The target is nitrite reductase from Planctomycetia, possibly a single domain of it: MSDFQSVAKAGDIPEGQGRCFPVNGTMVGVFQHQGEYFAINDFCPHMGASLSEGPVADDGSVMCPWHAWCFSIKDGKWLDNSNSGIKTPTYEVRLEGEQIQVCVPPPDTPAQSEDSGDDSSDEGATEVSDES

The starting binder is an antibody Fv, numbered sequentially along each chain: VH: EVQLQQSGPELVQPGASVKISCKTSGYNIASGLIHWVKQSHGKSLEWIGGIRAKFGYISYKQSFKDKATLTVDKSSSTAYMELNSLTSEDSAVYYCATGDLLYWGQGTLVTVSA VL: DILLTQSPAILSVSPGERVSFSCRASQSVRNFLHWFQQRINGSPRLLIEYATTRLSGIPSRFSGSGSGTDFTLTINSVESEDIADYYCQQSYYTPLTFGSGTKLEIK

Modelled complex:
Amino acid sequence: MSDFQSVAKAGDIPEGQGRCFPVNGTMVGVFQHQGEYFAINDFCPHMGASLSEGPVADDGSVMCPWHAWCFSIKDGKWLDNSNSGIKTPTYEVRLEGEQIQVCVPPPDTPAQSEDSGDDSSDEGATEVSDES
Amino acid sequence: EVQLQQSGPELVQPGASVKISCKTSGYNIASGLIHWVKQSHGKSLEWIGGIRAKFGYISYKQSFKDKATLTVDKSSSTAYMELNSLTSEDSAVYYCATGDLLYWGQGTLVTVSA
Amino acid sequence: DILLTQSPAILSVSPGERVSFSCRASQSVRNFLHWFQQRINGSPRLLIEYATTRLSGIPSRFSGSGSGTDFTLTINSVESEDIADYYCQQSYYTPLTFGSGTKLEIK
Repeated sequence: MSDFQSVAKAGDIPEGQGRCFPVNGTMVGVFQHQGEYFAINDFCPHMGASLSEGPVADDGSVMCPWHAWCFSIKDGKWLDNSNSGIKTPTYEVRLEGEQIQVCVPPPDTPAQSEDSGDDSSDEGATEVSDES
Repeated sequence: EVQLQQSGPELVQPGASVKISCKTSGYNIASGLIHWVKQSHGKSLEWIGGIRAKFGYISYKQSFKDKATLTVDKSSSTAYMELNSLTSEDSAVYYCATGDLLYWGQGTLVTVSA
Repeated sequence: DILLTQSPAILSVSPGERVSFSCRASQSVRNFLHWFQQRINGSPRLLIEYATTRLSGIPSRFSGSGSGTDFTLTINSVESEDIADYYCQQSYYTPLTFGSGTKLEIK
């Protein structure tokens, strides 16, 4: 079981809004919608704009502020083309007492075999979500 | 099934304005992104701008910022593009399309008589 | 703005030949490069999205390859219904931009 990490207190994230927190080496957007909390990778899979800085609609969608891509904060799916398989990662979030806590696995460190796809810095967004 | 039906061809005088409609069915225009694209005769496609009414989002290519105005009427499921101060350079076919560019209208020919 | 340069402007081939369309971006667009077909008097039709993904209903003779700045659309065995203009389009940067197009003619 990965550790939950406190990021904020209940109420620090207003209804219908998101805030960005570093958790375990990942930037996580945490949103409150209809009294519930949701956590997604804050990094828009298109070009890495901050999703928590984008507007959130009543249906639980968030729009990327740079290119208007629209994602569900609940399951991270890209809503403009549901058949694409493009999504942003989601994380478990809970309210423990007054603490909003998020569980984020550590980013891949050098997996012996599949690592680093690293080509780098621009790889992650496109590889992961880019399907057909 | 998603369909986009555009208004018919327009023949207009220089200096006039024209408003092209794009009626959607099977697509939630209140929440979905609509793109507009220009194609001059014998030339490539040029993105004009996009609108997503849910967020009050409107984006224009810089060259169209003073030429085009995008709106949505949610009650009729219709997107509109108005082109102002028309010149012969505005003579083209204009398309609307869904945000993923998968579904396109049939195009609206605008001819500006010189 | 990202310039997409397509070459050649016209491809003229016999039925059954393999043909390739080239698209080069002025800077990397990763795999956010898409291919469209436009028949005479028709609207653009999306064939390939994200460089390599063929849309449902597109014949298997169409394929796409490439990433970064250099992209190719290939038709393995050209058919007469493939007479059309072909455009690449990038969605990595705003404004969205299209290539200049390649016209396919069948001899």

The site includes the target's loop residues Pro45 to Met47, Pro55 to Ala57, His67, Trp78, Asp80 and Asn81, and strand residues Ser61 to Met63 and Ala68 to Cys70. Residues marked heavy or light are the antibody's. All structures and effects here come from computation, with nothing measured. The starting Fv, which has no reliable pose, is the first working design, and each mutant is made from and compared with the working design of the moment.

If we make heavy D100F and light Y92T/T94K, do we lose affinity?

Result: No, predicted affinity is about the same. These CDR3 mutations leave the pose unresolved, and they are not kept.

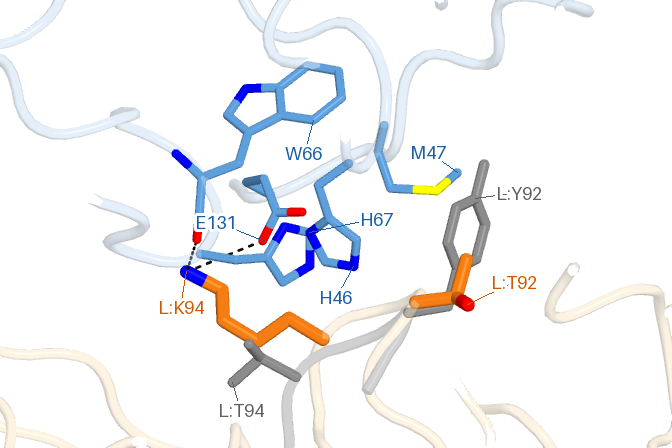
Light Y92T/T94K with target His46, Met47 and His67; close-ups show old side chains in gray, new ones in orange and target residues in blue. Here and below, any dashes link polar atoms that lie close in one sampled model; the text follows the consensus of the predictions, so the two can differ.

After heavy R52E/F55I/Y57G/D100K, does the Fv bind more or less avidly?

Result: Less avidly, the prediction suggests. Two charges reverse and CDR-H2 loses two rings, but without a dependable pose no contact can be blamed.

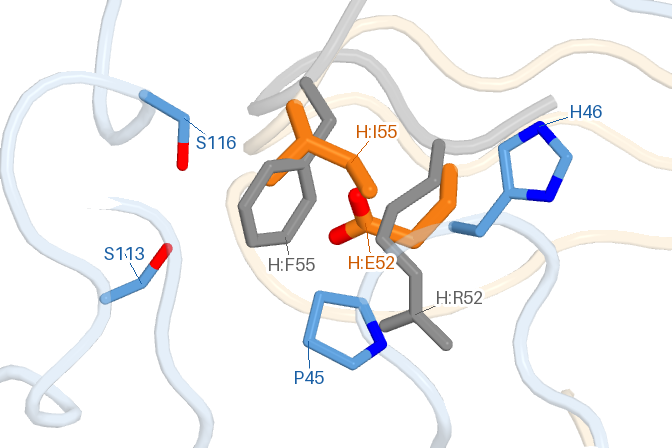
Heavy R52E/F55I with target Pro45 and His46, the old binder laid onto the new pose.

Rate heavy F55V/D100S with light F32Y: helps, hurts, or neutral?

Result: Hurts predicted binding. Two heavy side chains shrink and CDR-L1 gains a hydroxyl. The placement remains too uncertain to say which matters.

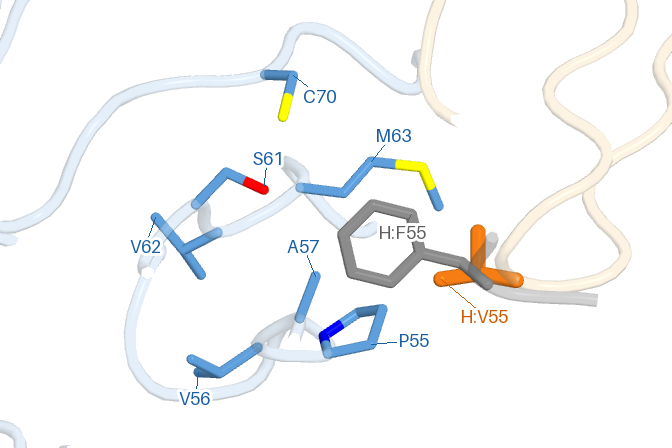
Heavy F55V with target Pro55, Val56, Met63 and Cys70.

Do heavy Y57F and light Y92H cost us affinity?

Result: Yes, computed affinity falls. One tyrosine loses its hydroxyl and the other becomes a smaller, more polar ring, with no trustworthy contacts to explain the drop.

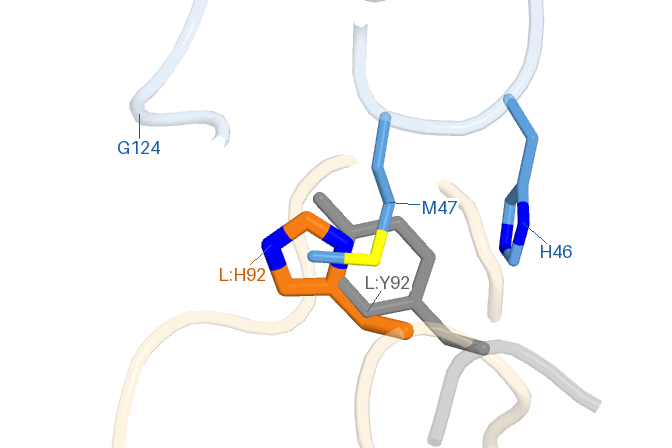
Light Y92H with target His46 and Met47.

With heavy K54N/D100L and light N31D, is binding more or less avid?

Result: Less avid, as modelled. The heavy loops shed two charges and CDR-L1 gains one, and the Fv still finds no clear position.

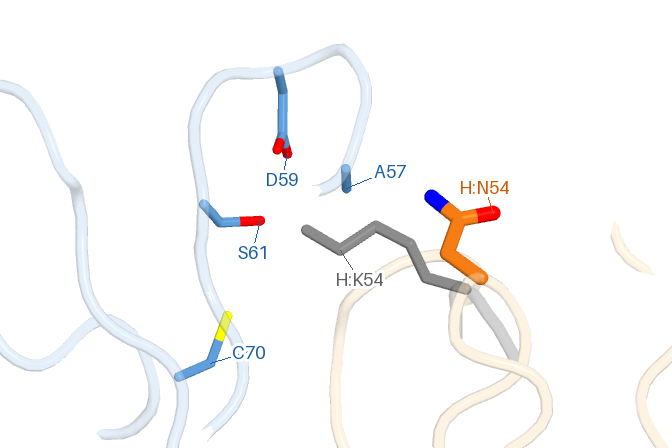
Heavy K54N with target Ala57, Asp59 and Ser61.

Does light Y50F/Y92F help, hurt, or do neither?

Result: It helps predicted binding greatly, and becomes the working design. A credible pose appears. Light Phe50, in CDR-L2, packs against target Trp78 and Ile86. Light Phe92, in CDR-L3, lies against target His46 and Met47 and makes a backbone hydrogen bond to His46. Aromatic rings plausibly suit these surfaces, but the old tyrosines were aromatic too, so the contacts do not explain why removing two hydroxyls helps.

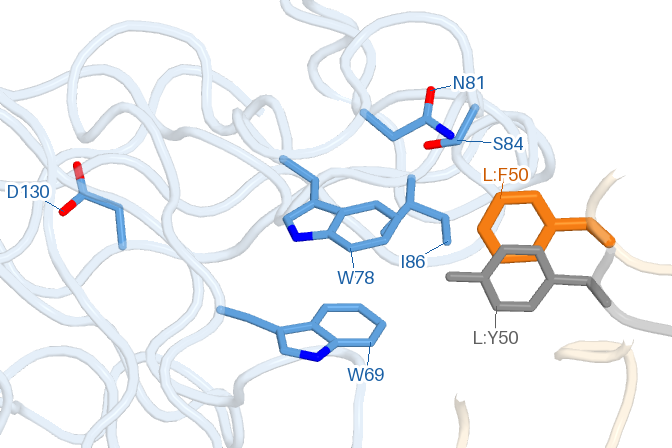
Light Y50F with target Trp69, Trp78 and Ile86.

If we make heavy R52N/F55Y and light T94P, do we lose affinity?

Result: Yes, predicted affinity falls steeply, and the pose becomes uncertain. In the working design, heavy Arg52 forms a salt bridge with target Asp80 and a hydrogen bond to the Ala68 backbone. Short, neutral asparagine cannot supply that salt bridge. Heavy Phe55 covers target Pro55, Val56, Ala57, Met63 and Cys70, a nonpolar patch that may resist a hydroxyl. Light Thr94 only grazes target His67, so the heavy mutations are the likelier causes.

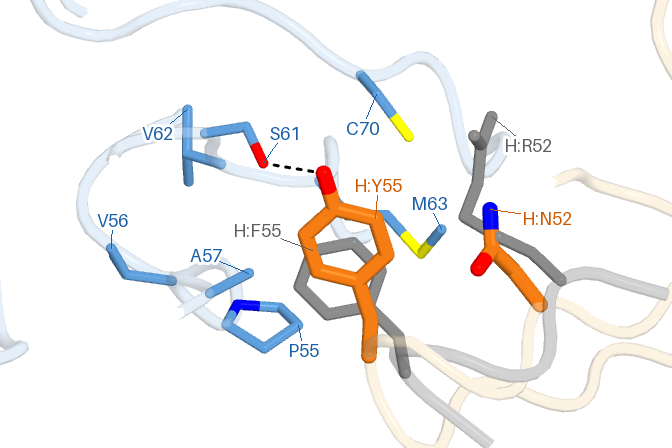
Heavy R52N/F55Y with target Pro55, Val56, Met63 and Cys70.

After heavy A30T and light F92Y/Y93F/T94Y, does the Fv bind more or less avidly?

Result: More avidly, by prediction, and all four mutations carry forward. Light Tyr94 packs on target His67 and hydrogen-bonds to its backbone, where threonine hardly reached. The pose shifts, and light Ser91 gains a backbone hydrogen bond to target His46. Light Tyr92 and Phe93 keep their predecessors' contacts, including packing on target Met47, while heavy Thr30 makes no lasting contact. The longer reach of light Tyr94 is a plausible contributor, though it is not tested alone.

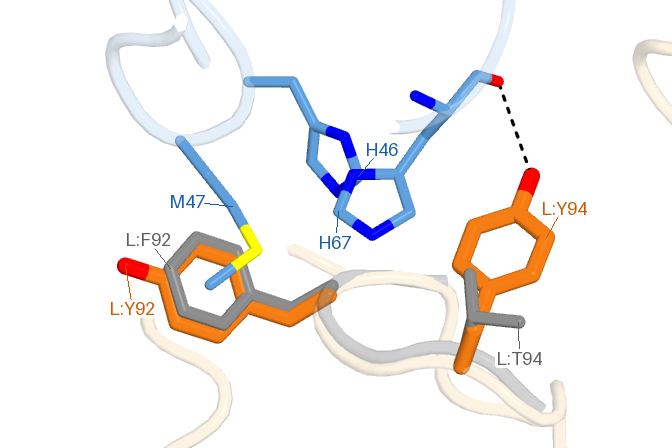
Light F92Y/T94Y with target His46, Met47 and His67, the old binder laid onto the new pose.

Rate heavy F55Y with light F32Y/F50M/Y94F: helps, hurts, or neutral?

Result: Hurts predicted binding badly, leaving no reliable pose. Hydroxyls are added to heavy Phe55, on its nonpolar patch, and to light Phe32, which rests against target His46 and Trp69. Light position 50 loses the ring that met target Trp78 and Ile86, and light 94 loses the hydroxyl that probably bonded to target His67. Any of these could contribute.

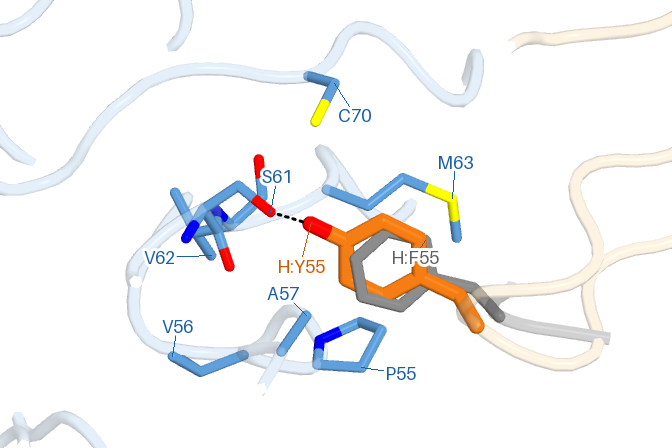
Heavy F55Y with target Pro55, Ala57, Met63 and Cys70.

Is affinity lost with heavy D100N and light R30H/F32I/E49T?

Result: Yes, computed affinity drops sharply and the placement becomes doubtful. Light Arg30 had a salt bridge with target Glu123 and a hydrogen bond to the His46 backbone. Light framework residue Glu49 hydrogen-bonded to target Asn81, which heavy Asp100 also touched. Removing three charges along with the light Phe32 ring probably disrupts several contacts at once.

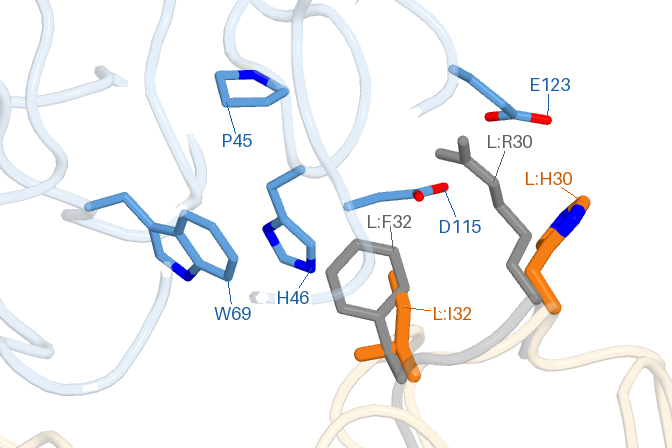
Light R30H/F32I with target His46, Trp69 and Glu123, the mutant laid onto the earlier design's pose.

Does heavy Y57F/L102Y make binding more or less avid?

Result: Less avid, according to the prediction. Heavy Phe57 packs on target Met63 and Ala68 just as tyrosine did, and heavy 102 has no steady contact in either form. The pose shifts, but the contacts do not account for the loss.

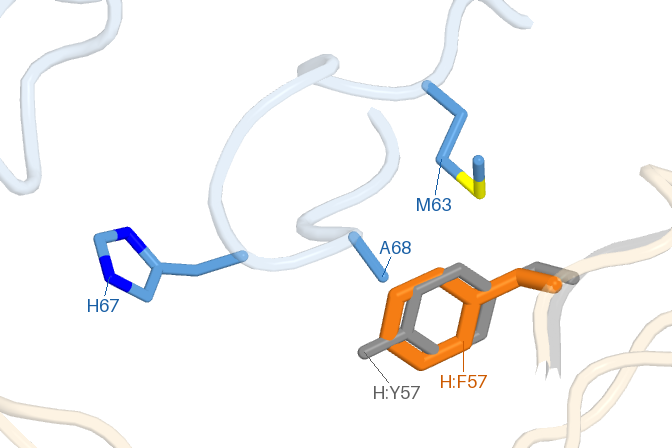
Heavy Y57F with target Met63, His67 and Ala68.

Is light T53G/Y94G helpful, harmful, or neutral?

Result: Harmful to predicted binding. Light Gly94 only brushes target His67, losing the tyrosine's packing and hydrogen bond, and the pose shifts. Light 53 has no regular target contact either way. This supports a role for light Tyr94, although two new glycines could also loosen the loops.

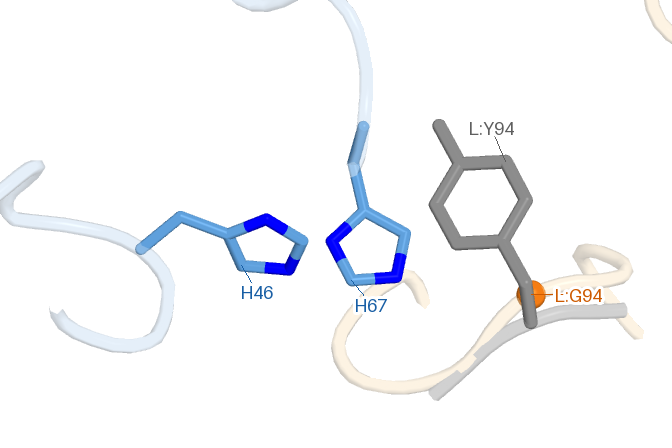
Light Y94G with target His46 and His67.

If we make heavy Y27D and light F50Y/L96P, do we lose affinity?

Result: No, predicted affinity rises, and this becomes the working design. Light Tyr50 packs on target Trp78 and Ile86 as phenylalanine did. Heavy 27 and light 96 lack steady target contacts before and after, so any effect of theirs may come through loop shape as the pose shifts. Both light tyrosines replaced earlier are now back, so neither phenylalanine is essential in this setting.

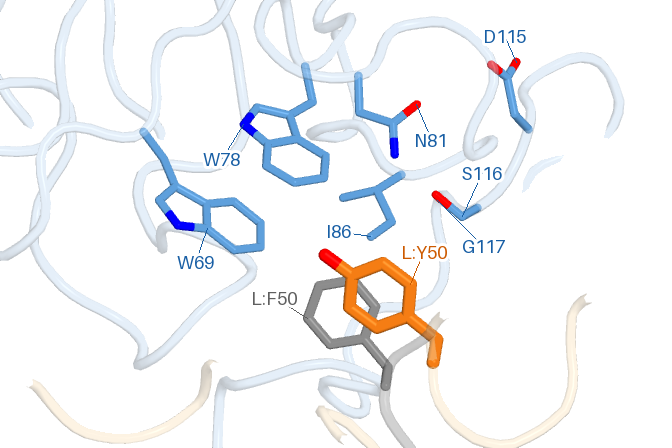
Light F50Y with target Trp78, Asn81 and Ile86.

After heavy R52E and light Y92F, does the Fv bind more or less avidly?

Result: Far less avidly, as computed. Heavy Arg52 had bonded to target Asp80 and Ala68 and packed on Cys70. Glutamate keeps only a faint touch on Cys70 and may be repelled by Asp80. The pose shifts, and heavy Asp100 loses its hydrogen bond to target Asn81. Light Phe92 preserves the tyrosine's contacts, making the charge reversal the likelier cause.

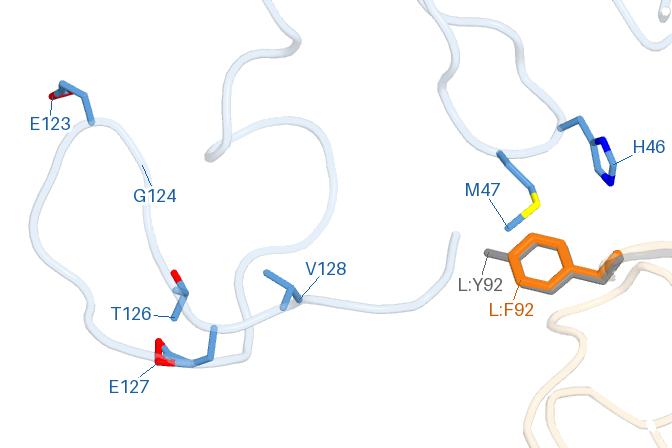
Light Y92F with target His46 and Met47.

Rate light F32T/S91L: helps, hurts, or neutral?

Result: Hurts predicted binding severely. Light Thr32 loses the ring's packing on target His46 and Trp69, and light Leu91 loses the backbone hydrogen bond to His46. The pose shifts, again breaking the bond between heavy Asp100 and target Asn81. The surroundings of target His46 seem to need a close fit, though the two mutations cannot be separated.

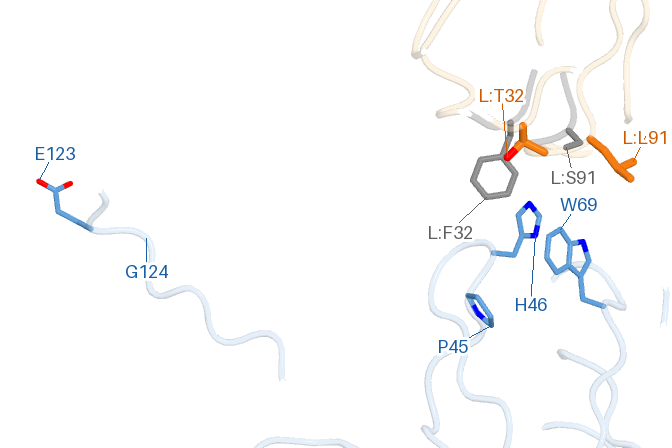
Light F32T/S91L with target Pro45, His46 and Trp69.

Do heavy L33S/F55M and light Y92W/Y94F cost us affinity?

Result: Yes, predicted affinity plunges, and no dependable pose remains. Heavy Leu33 had only skimmed target Asp80. Flexible methionine may cover the nonpolar patch less well than heavy Phe55, tryptophan may crowd target His46 and Met47, and light Phe94 has no hydroxyl to offer target His67. Their shares are unknown.

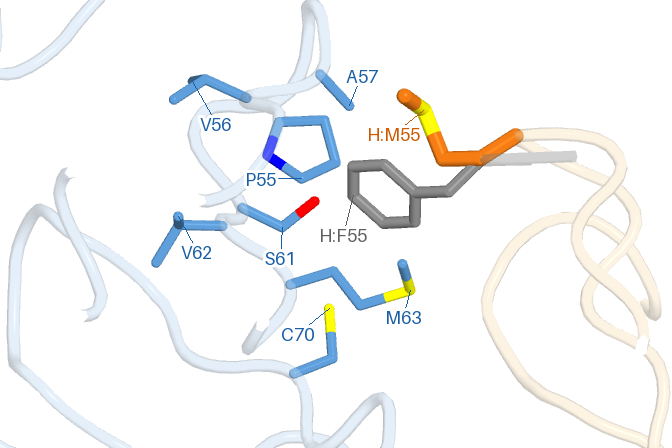
Heavy F55M with target Pro55, Val56, Met63 and Cys70, the mutant laid onto the earlier design's pose.

The best design carries heavy Y27D/A30T and light Y93F/T94Y/L96P, has a confidently modelled interface, and is predicted to bind far better than the start: VH: EVQLQQSGPELVQPGASVKISCKTSGDNITSGLIHWVKQSHGKSLEWIGGIRAKFGYISYKQSFKDKATLTVDKSSSTAYMELNSLTSEDSAVYYCATGDLLYWGQGTLVTVSA VL: DILLTQSPAILSVSPGERVSFSCRASQSVRNFLHWFQQRINGSPRLLIEYATTRLSGIPSRFSGSGSGTDFTLTINSVESEDIADYYCQQSYFYPPTFGSGTKLEIK

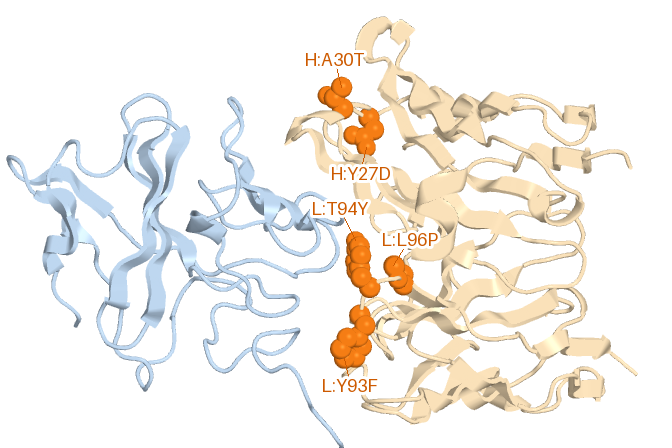
The final complex, with the target pale blue, the binder pale orange and side chains that differ from the start as orange spheres.

On the heavy chain, the predictions favor a long positive side chain, Arg52, for target Asp80 and Ala68. They keep Phe55 on the nonpolar patch from target Pro55 to Cys70, and Tyr57 against target Met63 and Ala68. Heavy Lys54 pairs with target Asp59 and hydrogen-bonds to Ser61, while two acids, heavy Asp100 and light Glu49, hydrogen-bond to target Asn81.

On the light chain, they favor aromatic rings: Phe32 against target His46 and Trp69, tyrosine or phenylalanine at 50 against target Trp78 and Ile86, Tyr92 and Phe93 on target Met47, and Tyr94 packing and bonding at target His67. Small light Ser91 joins light Tyr92 in backbone hydrogen bonding to target His46.

The predictions argue against removing or reversing the charge at heavy 52, replacing heavy Phe55 or light Phe32 even with tyrosine, enlarging light Ser91, or dropping the hydroxyl of heavy Tyr57 or light Tyr94. Every mutant combines several mutations, so each of these preferences is an inference.